# Antibody mutations at the surface of a DUF7716 protein

The target is a DUF7716 domain-containing protein from Burkholderiales, possibly a single domain of it, and the binder is an antibody Fv.

Target sequence: MKTYRSVQDLLDELDSLDWDSALFVDHRAWMADPWHAEILLLEGDDELEDVAPGTHLPKIAKSRNMRQLFDMQTFRGIVEFERRRNSTASLADIVFAVNYYREMDDFYDPQD

Starting antibody: VH: QVQLQESGPGLVAPSQSLSITCTVSGFSLTSYVVNWVRQPPGKGLEWLGMISQKGTTRYNSALKSRLSISKDNSKSQVFLKMNSLHTDDTARYYCARLQGNSFAYWGQGTTLTVSS VL: DIVLTQSPASLSASVGETVTITCRASGNIKKELAWYQQKQGKSPQLLVYYAKYLQDGVPSRFSGSGSGTQYSLKINSLQPEDFGSYYCQHIDKSVSTFGGGTKLEIK

The site combines a helical face bearing Gln73, Gly77, Glu80, Phe81 and Arg84 with acidic loops around Trp19 and Phe107. Numbering is sequential along each chain, and residues without a heavy-chain or light-chain label belong to the target.

All structures and effects come from comparing computed models, and none is measured. Each variant is built on and compared with the parent sequence, the best design up to that point.

## Variant 1

Mutating light-chain glutamate 32 to phenylalanine brings a large predicted gain in binding. In CDR-L1, the glutamate hydrogen-bonds to Gln73 and touches Phe107. The ring gives up that bond but lies against Thr74, Gly77, Tyr101 and Phe107, a largely nonpolar patch that probably suits it better than a charge. This variant becomes the parent sequence.

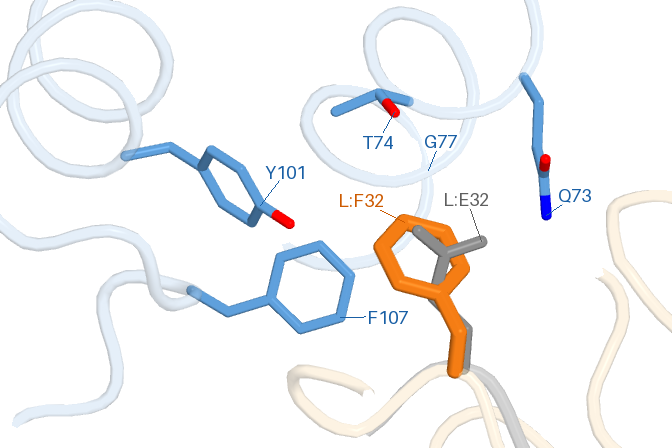
Light-chain glutamate 32 (gray) to phenylalanine (orange), with target Gln73, Thr74, Gly77, Tyr101 and Phe107 (blue). Throughout, dashed lines are the polar contacts of just the one model drawn; the text follows the consensus of the predictions, so the two can differ.

## Variant 2

With light-chain tyrosine 53 to phenylalanine and leucine 54 to tyrosine, predicted affinity falls. In CDR-L2, the phenylalanine keeps contact with Phe81 and Arg84 and adds Arg85, while either neighboring side chain only grazes Arg84. These contacts do not explain the loss.

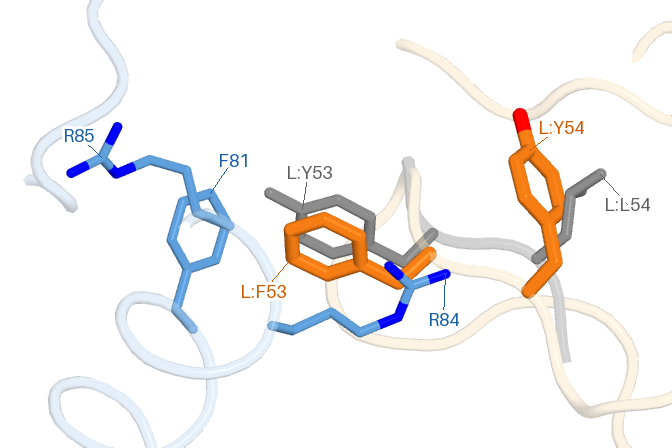
Light-chain tyrosine 53 to phenylalanine and leucine 54 to tyrosine, with Phe81, Arg84 and Arg85.

## Variant 3

With light-chain tyrosine 50 to arginine, the modelled hold on the target loosens sharply. The CDR-L2 tyrosine rests against Gly77, Glu80, Phe81 and Phe107 and hydrogen-bonds to Glu80. The arginine variant cannot be placed reliably, suggesting that a flexible cation is a poor substitute for the ring, even beside an acid.

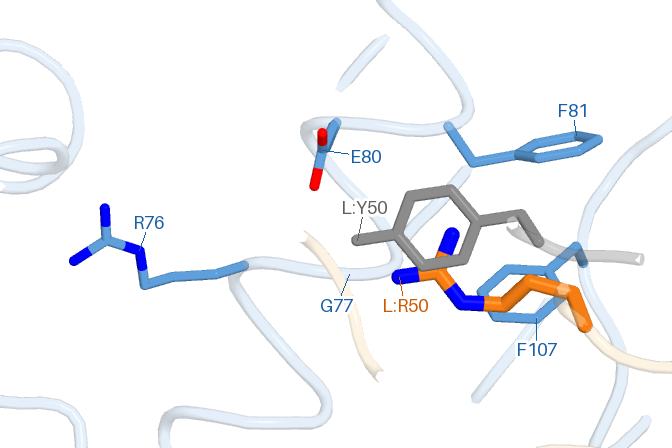
Light-chain tyrosine 50 to arginine, with Gly77, Glu80, Phe81 and Phe107.

## Variant 4

Light-chain tyrosine 49 to phenylalanine is predicted to be about neutral. This framework residue trades its hydrogen bond to Arg84 for packing, while the light-chain Leu54 backbone and light-chain Asp56 gain polar contacts with that arginine, perhaps compensating. The parent sequence stays.

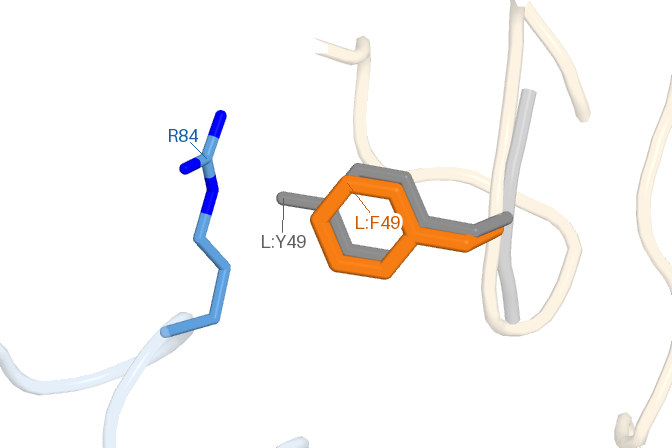
Light-chain tyrosine 49 to phenylalanine, with Arg84.

## Variant 5

The computed outcome of heavy-chain leucine 98 to isoleucine, with light-chain tyrosine 53 to phenylalanine and isoleucine 91 to valine, is essentially flat. Contact with Trp19 persists in CDR-H3, the phenylalanine adds Arg85, and the valine packs against Gln73 while preserving the backbone hydrogen bond. These conservative mutations seem tolerated together but are not kept.

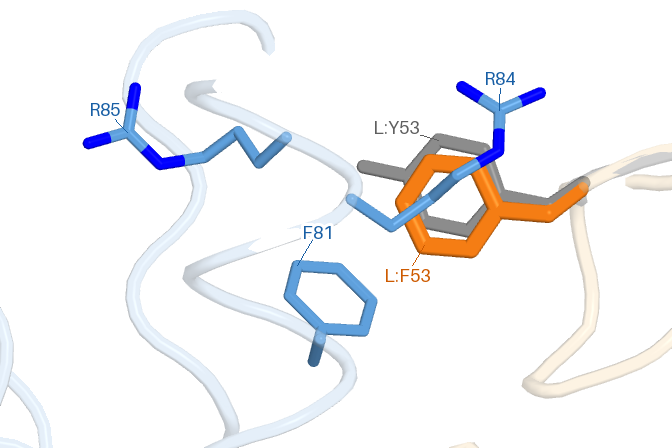
Light-chain tyrosine 53 to phenylalanine, with Phe81, Arg84 and Arg85.

## Variant 6

Heavy-chain arginine 58 to tyrosine and light-chain tyrosine 50 to threonine produce a large predicted loss. In CDR-H2, salt bridges to Asp20 and Asp45 give way to a hydrogen bond to Asp20. The short threonine still touches Phe81 and Phe107 but misses Gly77 and Glu80. Either mutation could be responsible.

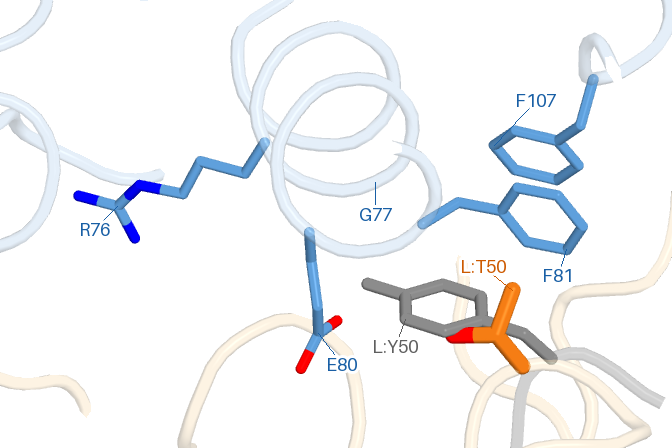
Light-chain tyrosine 50 to threonine, with Gly77, Glu80, Phe81 and Phe107.

## Variant 7

With heavy-chain asparagine 101 to proline and light-chain tyrosine 53 to phenylalanine, predicted affinity holds roughly steady. Proline cannot make the asparagine's hydrogen bond to Gln73 and only brushes the target. The new ring reaches Arg85 and light-chain Phe32 gains contact with Gln73, possibly offsetting that loss. Neither mutation is kept.

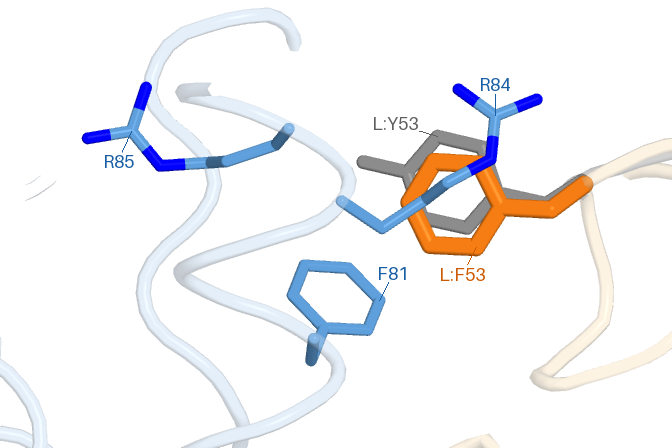
Light-chain tyrosine 53 to phenylalanine, with Phe81, Arg84 and Arg85.

## Variant 8

With light-chain tyrosine 50 to aspartate, tyrosine 53 to arginine and isoleucine 91 to leucine, modelled binding weakens greatly. No dependable pose emerges to replace the aromatic contacts around Phe81 or the backbone bond to Gln73. Charge repulsion is plausible, since the aspartate would face Glu80 and the arginine Arg84, but no mutation is isolated.

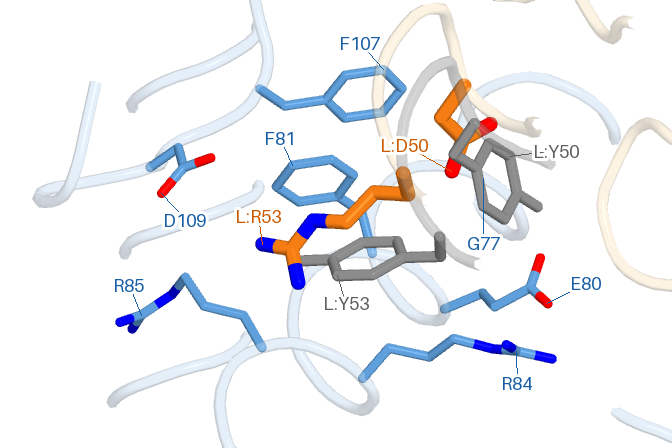
Light-chain tyrosine 50 to aspartate and tyrosine 53 to arginine, with Glu80, Phe81, Arg84 and Phe107.

## Variant 9

Heavy-chain threonine 56 to histidine with light-chain tyrosine 50 to threonine is predicted to be highly detrimental. The histidine retains Asp20 and adds Gly44, but the new threonine again misses Gly77 and Glu80, and hydrogen bonds to Leu17 and Gln73 disappear elsewhere. The resemblance to variant 6 casts suspicion on removing the tyrosine.

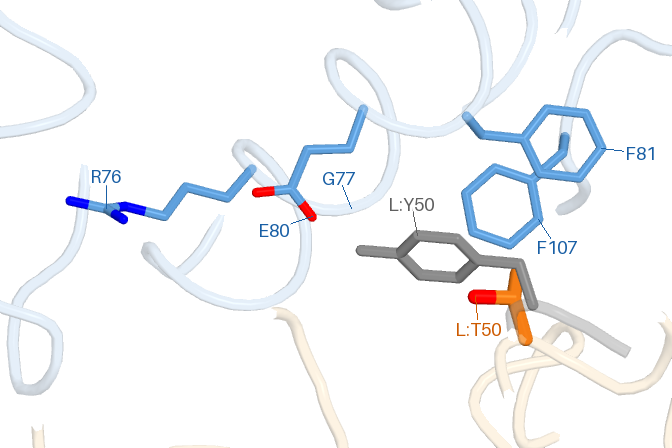
Light-chain tyrosine 50 to threonine, with Gly77, Glu80, Phe81 and Phe107.

## Variant 10

For light-chain lysine 31 to arginine and tyrosine 53 to phenylalanine, the computed outcome is positive. The arginine keeps the lysine's contact with Phe107 and salt bridges to Asp106 and Asp112, and also pairs with Asp109. Its broad guanidinium group likely suits this acidic cluster. The phenylalanine adds Arg85, so credit cannot be divided. Both mutations enter the parent sequence.

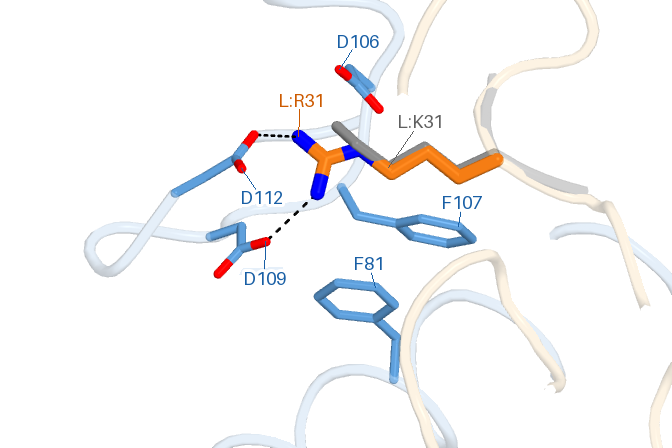
Light-chain lysine 31 to arginine, with Asp106, Phe107, Asp109 and Asp112.

## Variant 11

Heavy-chain arginine 58 to glycine and leucine 98 to lysine cause a large predicted loss. Glycine forfeits the salt bridges to Asp20 and Asp45, and lysine brings a charge to the leucine's place against Trp19. Heavy-chain Gln53 and Lys54 also lose hydrogen bonds at Asp18 and Trp19, suggesting a wider disturbance of CDR-H2.

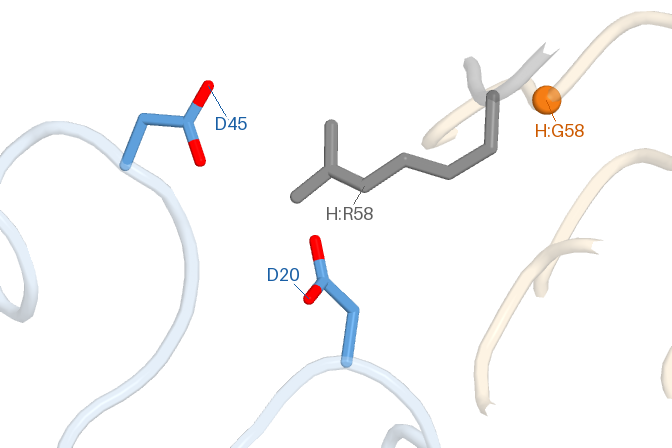
Heavy-chain arginine 58 to glycine, with Asp20 and Asp45.

## Variant 12

With heavy-chain arginine 58 to alanine and leucine 98 to tyrosine, plus light-chain phenylalanine 53 to tyrosine, predicted affinity falls steeply. Alanine makes no lasting contact, the bulkier heavy-chain tyrosine still meets Trp19, and the light-chain reversion drops Arg85. The same CDR-H2 hydrogen bonds vanish as in variant 11, which implicates one or both heavy-chain positions.

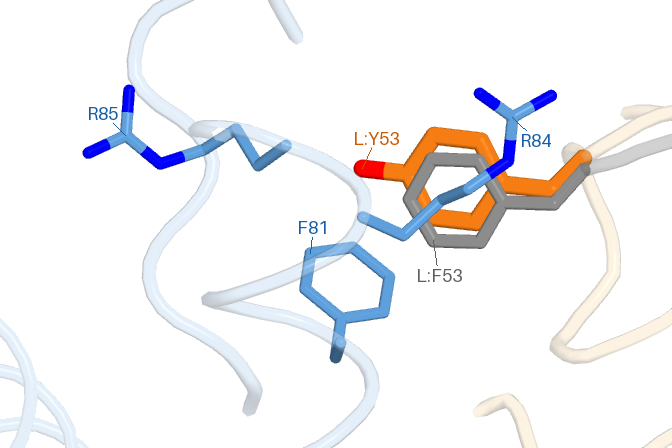
Light-chain phenylalanine 53 to tyrosine, with Phe81, Arg84 and Arg85.

## Variant 13

With heavy-chain glycine 100 to asparagine, plus light-chain lysine 93 to arginine and serine 96 to phenylalanine, the modelled hold tightens. Where glycine only skims the target, the asparagine's backbone hydrogen-bonds to Glu80. In CDR-L3, the arginine keeps the backbone bond to Gln73 and exchanges contacts with Trp19 and Asp71 for a salt bridge to Asp20.

The phenylalanine replaces an unengaged serine and meets Trp19, as heavy-chain Met50 now does. Fuller enclosure of this tryptophan may contribute, though no mutation is tested alone. All three join the parent sequence.

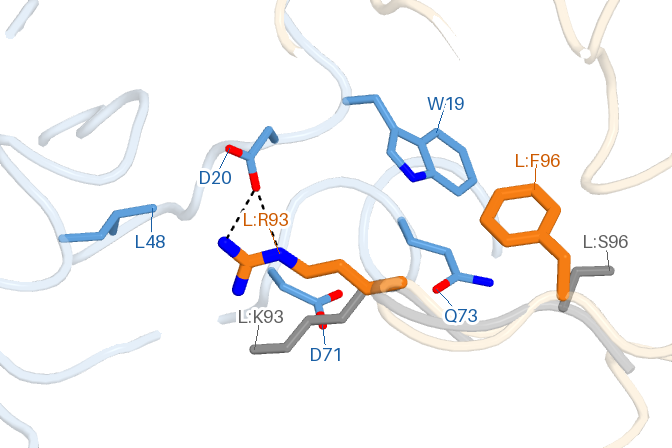
Light-chain lysine 93 to arginine and serine 96 to phenylalanine, with Trp19, Asp20, Asp71 and Gln73.

## Variant 14

Heavy-chain asparagine 101 to glutamine with light-chain phenylalanine 53 to methionine is predicted to be detrimental. The glutamine still hydrogen-bonds to Gln73, through the target backbone, and the methionine retains Phe81, Arg84 and Arg85. The contacts offer no clear cause, although both side chains are more flexible and may cost more to order.

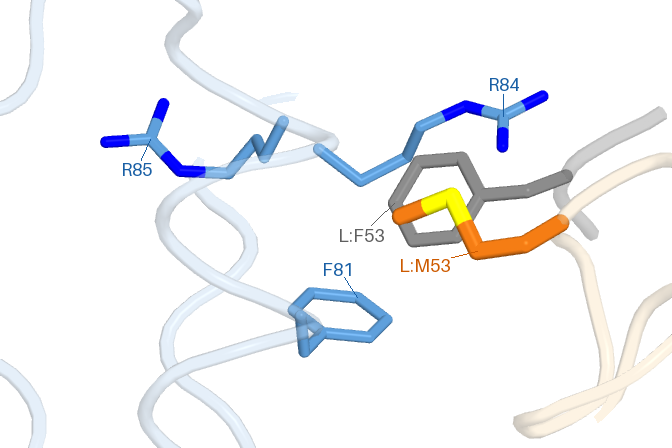
Light-chain phenylalanine 53 to methionine, with Phe81, Arg84 and Arg85.

## Variant 15

The computed outcome of light-chain aspartate 92 to serine is nearly flat. The aspartate makes only glancing contact with Gln73, and the serine with Gln73 and Trp19, so the side chain probably matters little. The parent sequence is retained.

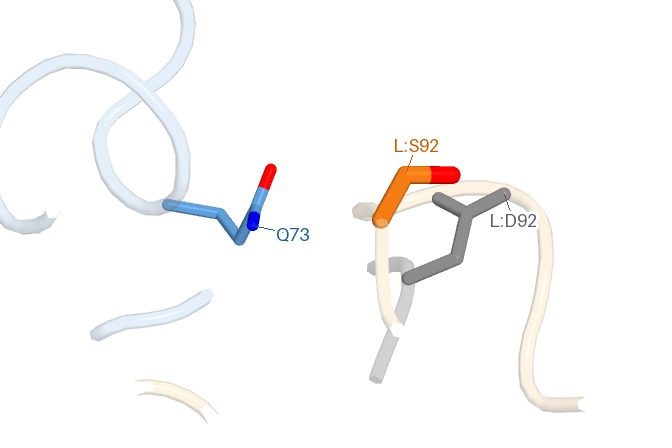
Light-chain aspartate 92 to serine, with Gln73.

## Variant 16

Heavy-chain arginine 58 to glutamate makes little predicted difference and is not kept. The salt bridge to Asp20 disappears and the glutamate finds no steady partner. However, heavy-chain Thr56 gains a hydrogen bond to Asp20, and light-chain Arg93 may already satisfy that charge. The losses in variants 6, 11 and 12 therefore cannot simply be assigned to removing this arginine.

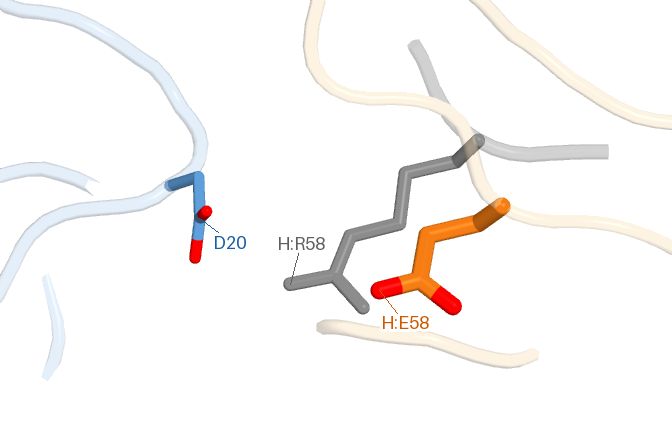
Heavy-chain arginine 58 to glutamate, with Asp20.

## What the predictions favor

The best design is variant 13, predicted to bind far better than the starting antibody, with a confidently modelled interface. It carries heavy-chain Asn100 and light-chain Arg31, Phe32, Phe53, Arg93 and Phe96.

Final sequence: VH: QVQLQESGPGLVAPSQSLSITCTVSGFSLTSYVVNWVRQPPGKGLEWLGMISQKGTTRYNSALKSRLSISKDNSKSQVFLKMNSLHTDDTARYYCARLQNNSFAYWGQGTTLTVSS VL: DIVLTQSPASLSASVGETVTITCRASGNIKRFLAWYQQKQGKSPQLLVYYAKFLQDGVPSRFSGSGSGTQYSLKINSLQPEDFGSYYCQHIDRSVFTFGGGTKLEIK

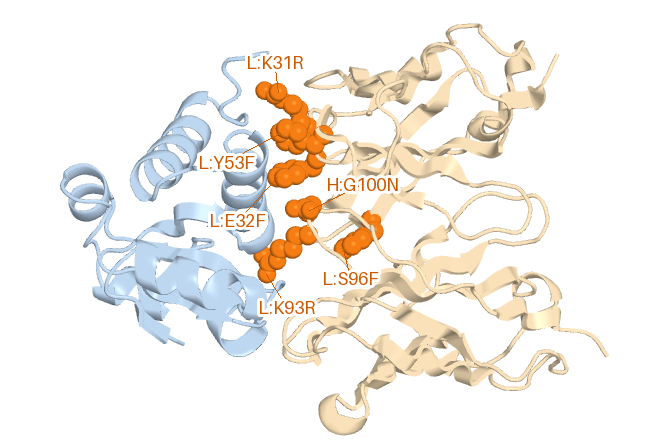
The final complex, with the target pale blue, the binder pale orange and side chains differing from the start as orange spheres.

The predictions favor aromatic rings against Gly77, Phe81 and Phe107. Single mutations support phenylalanine at light-chain 32 and tyrosine at light-chain 50, whose hydroxyl also reaches Glu80. With less certainty, they favor arginine at light-chain 31 and 93 facing the acidic loops, a ring at light-chain 53, and nonpolar side chains at heavy-chain 98 and light-chain 96 around Trp19. Light-chain 49 and 92 tolerate the mutations tried, as does heavy-chain 58 when light-chain Arg93 is present.

The models argue against charged or small residues at light-chain 50, and against combined mutations at heavy-chain 58 and 98 that disturb the CDR-H2 hydrogen bonds to Asp18 and Trp19.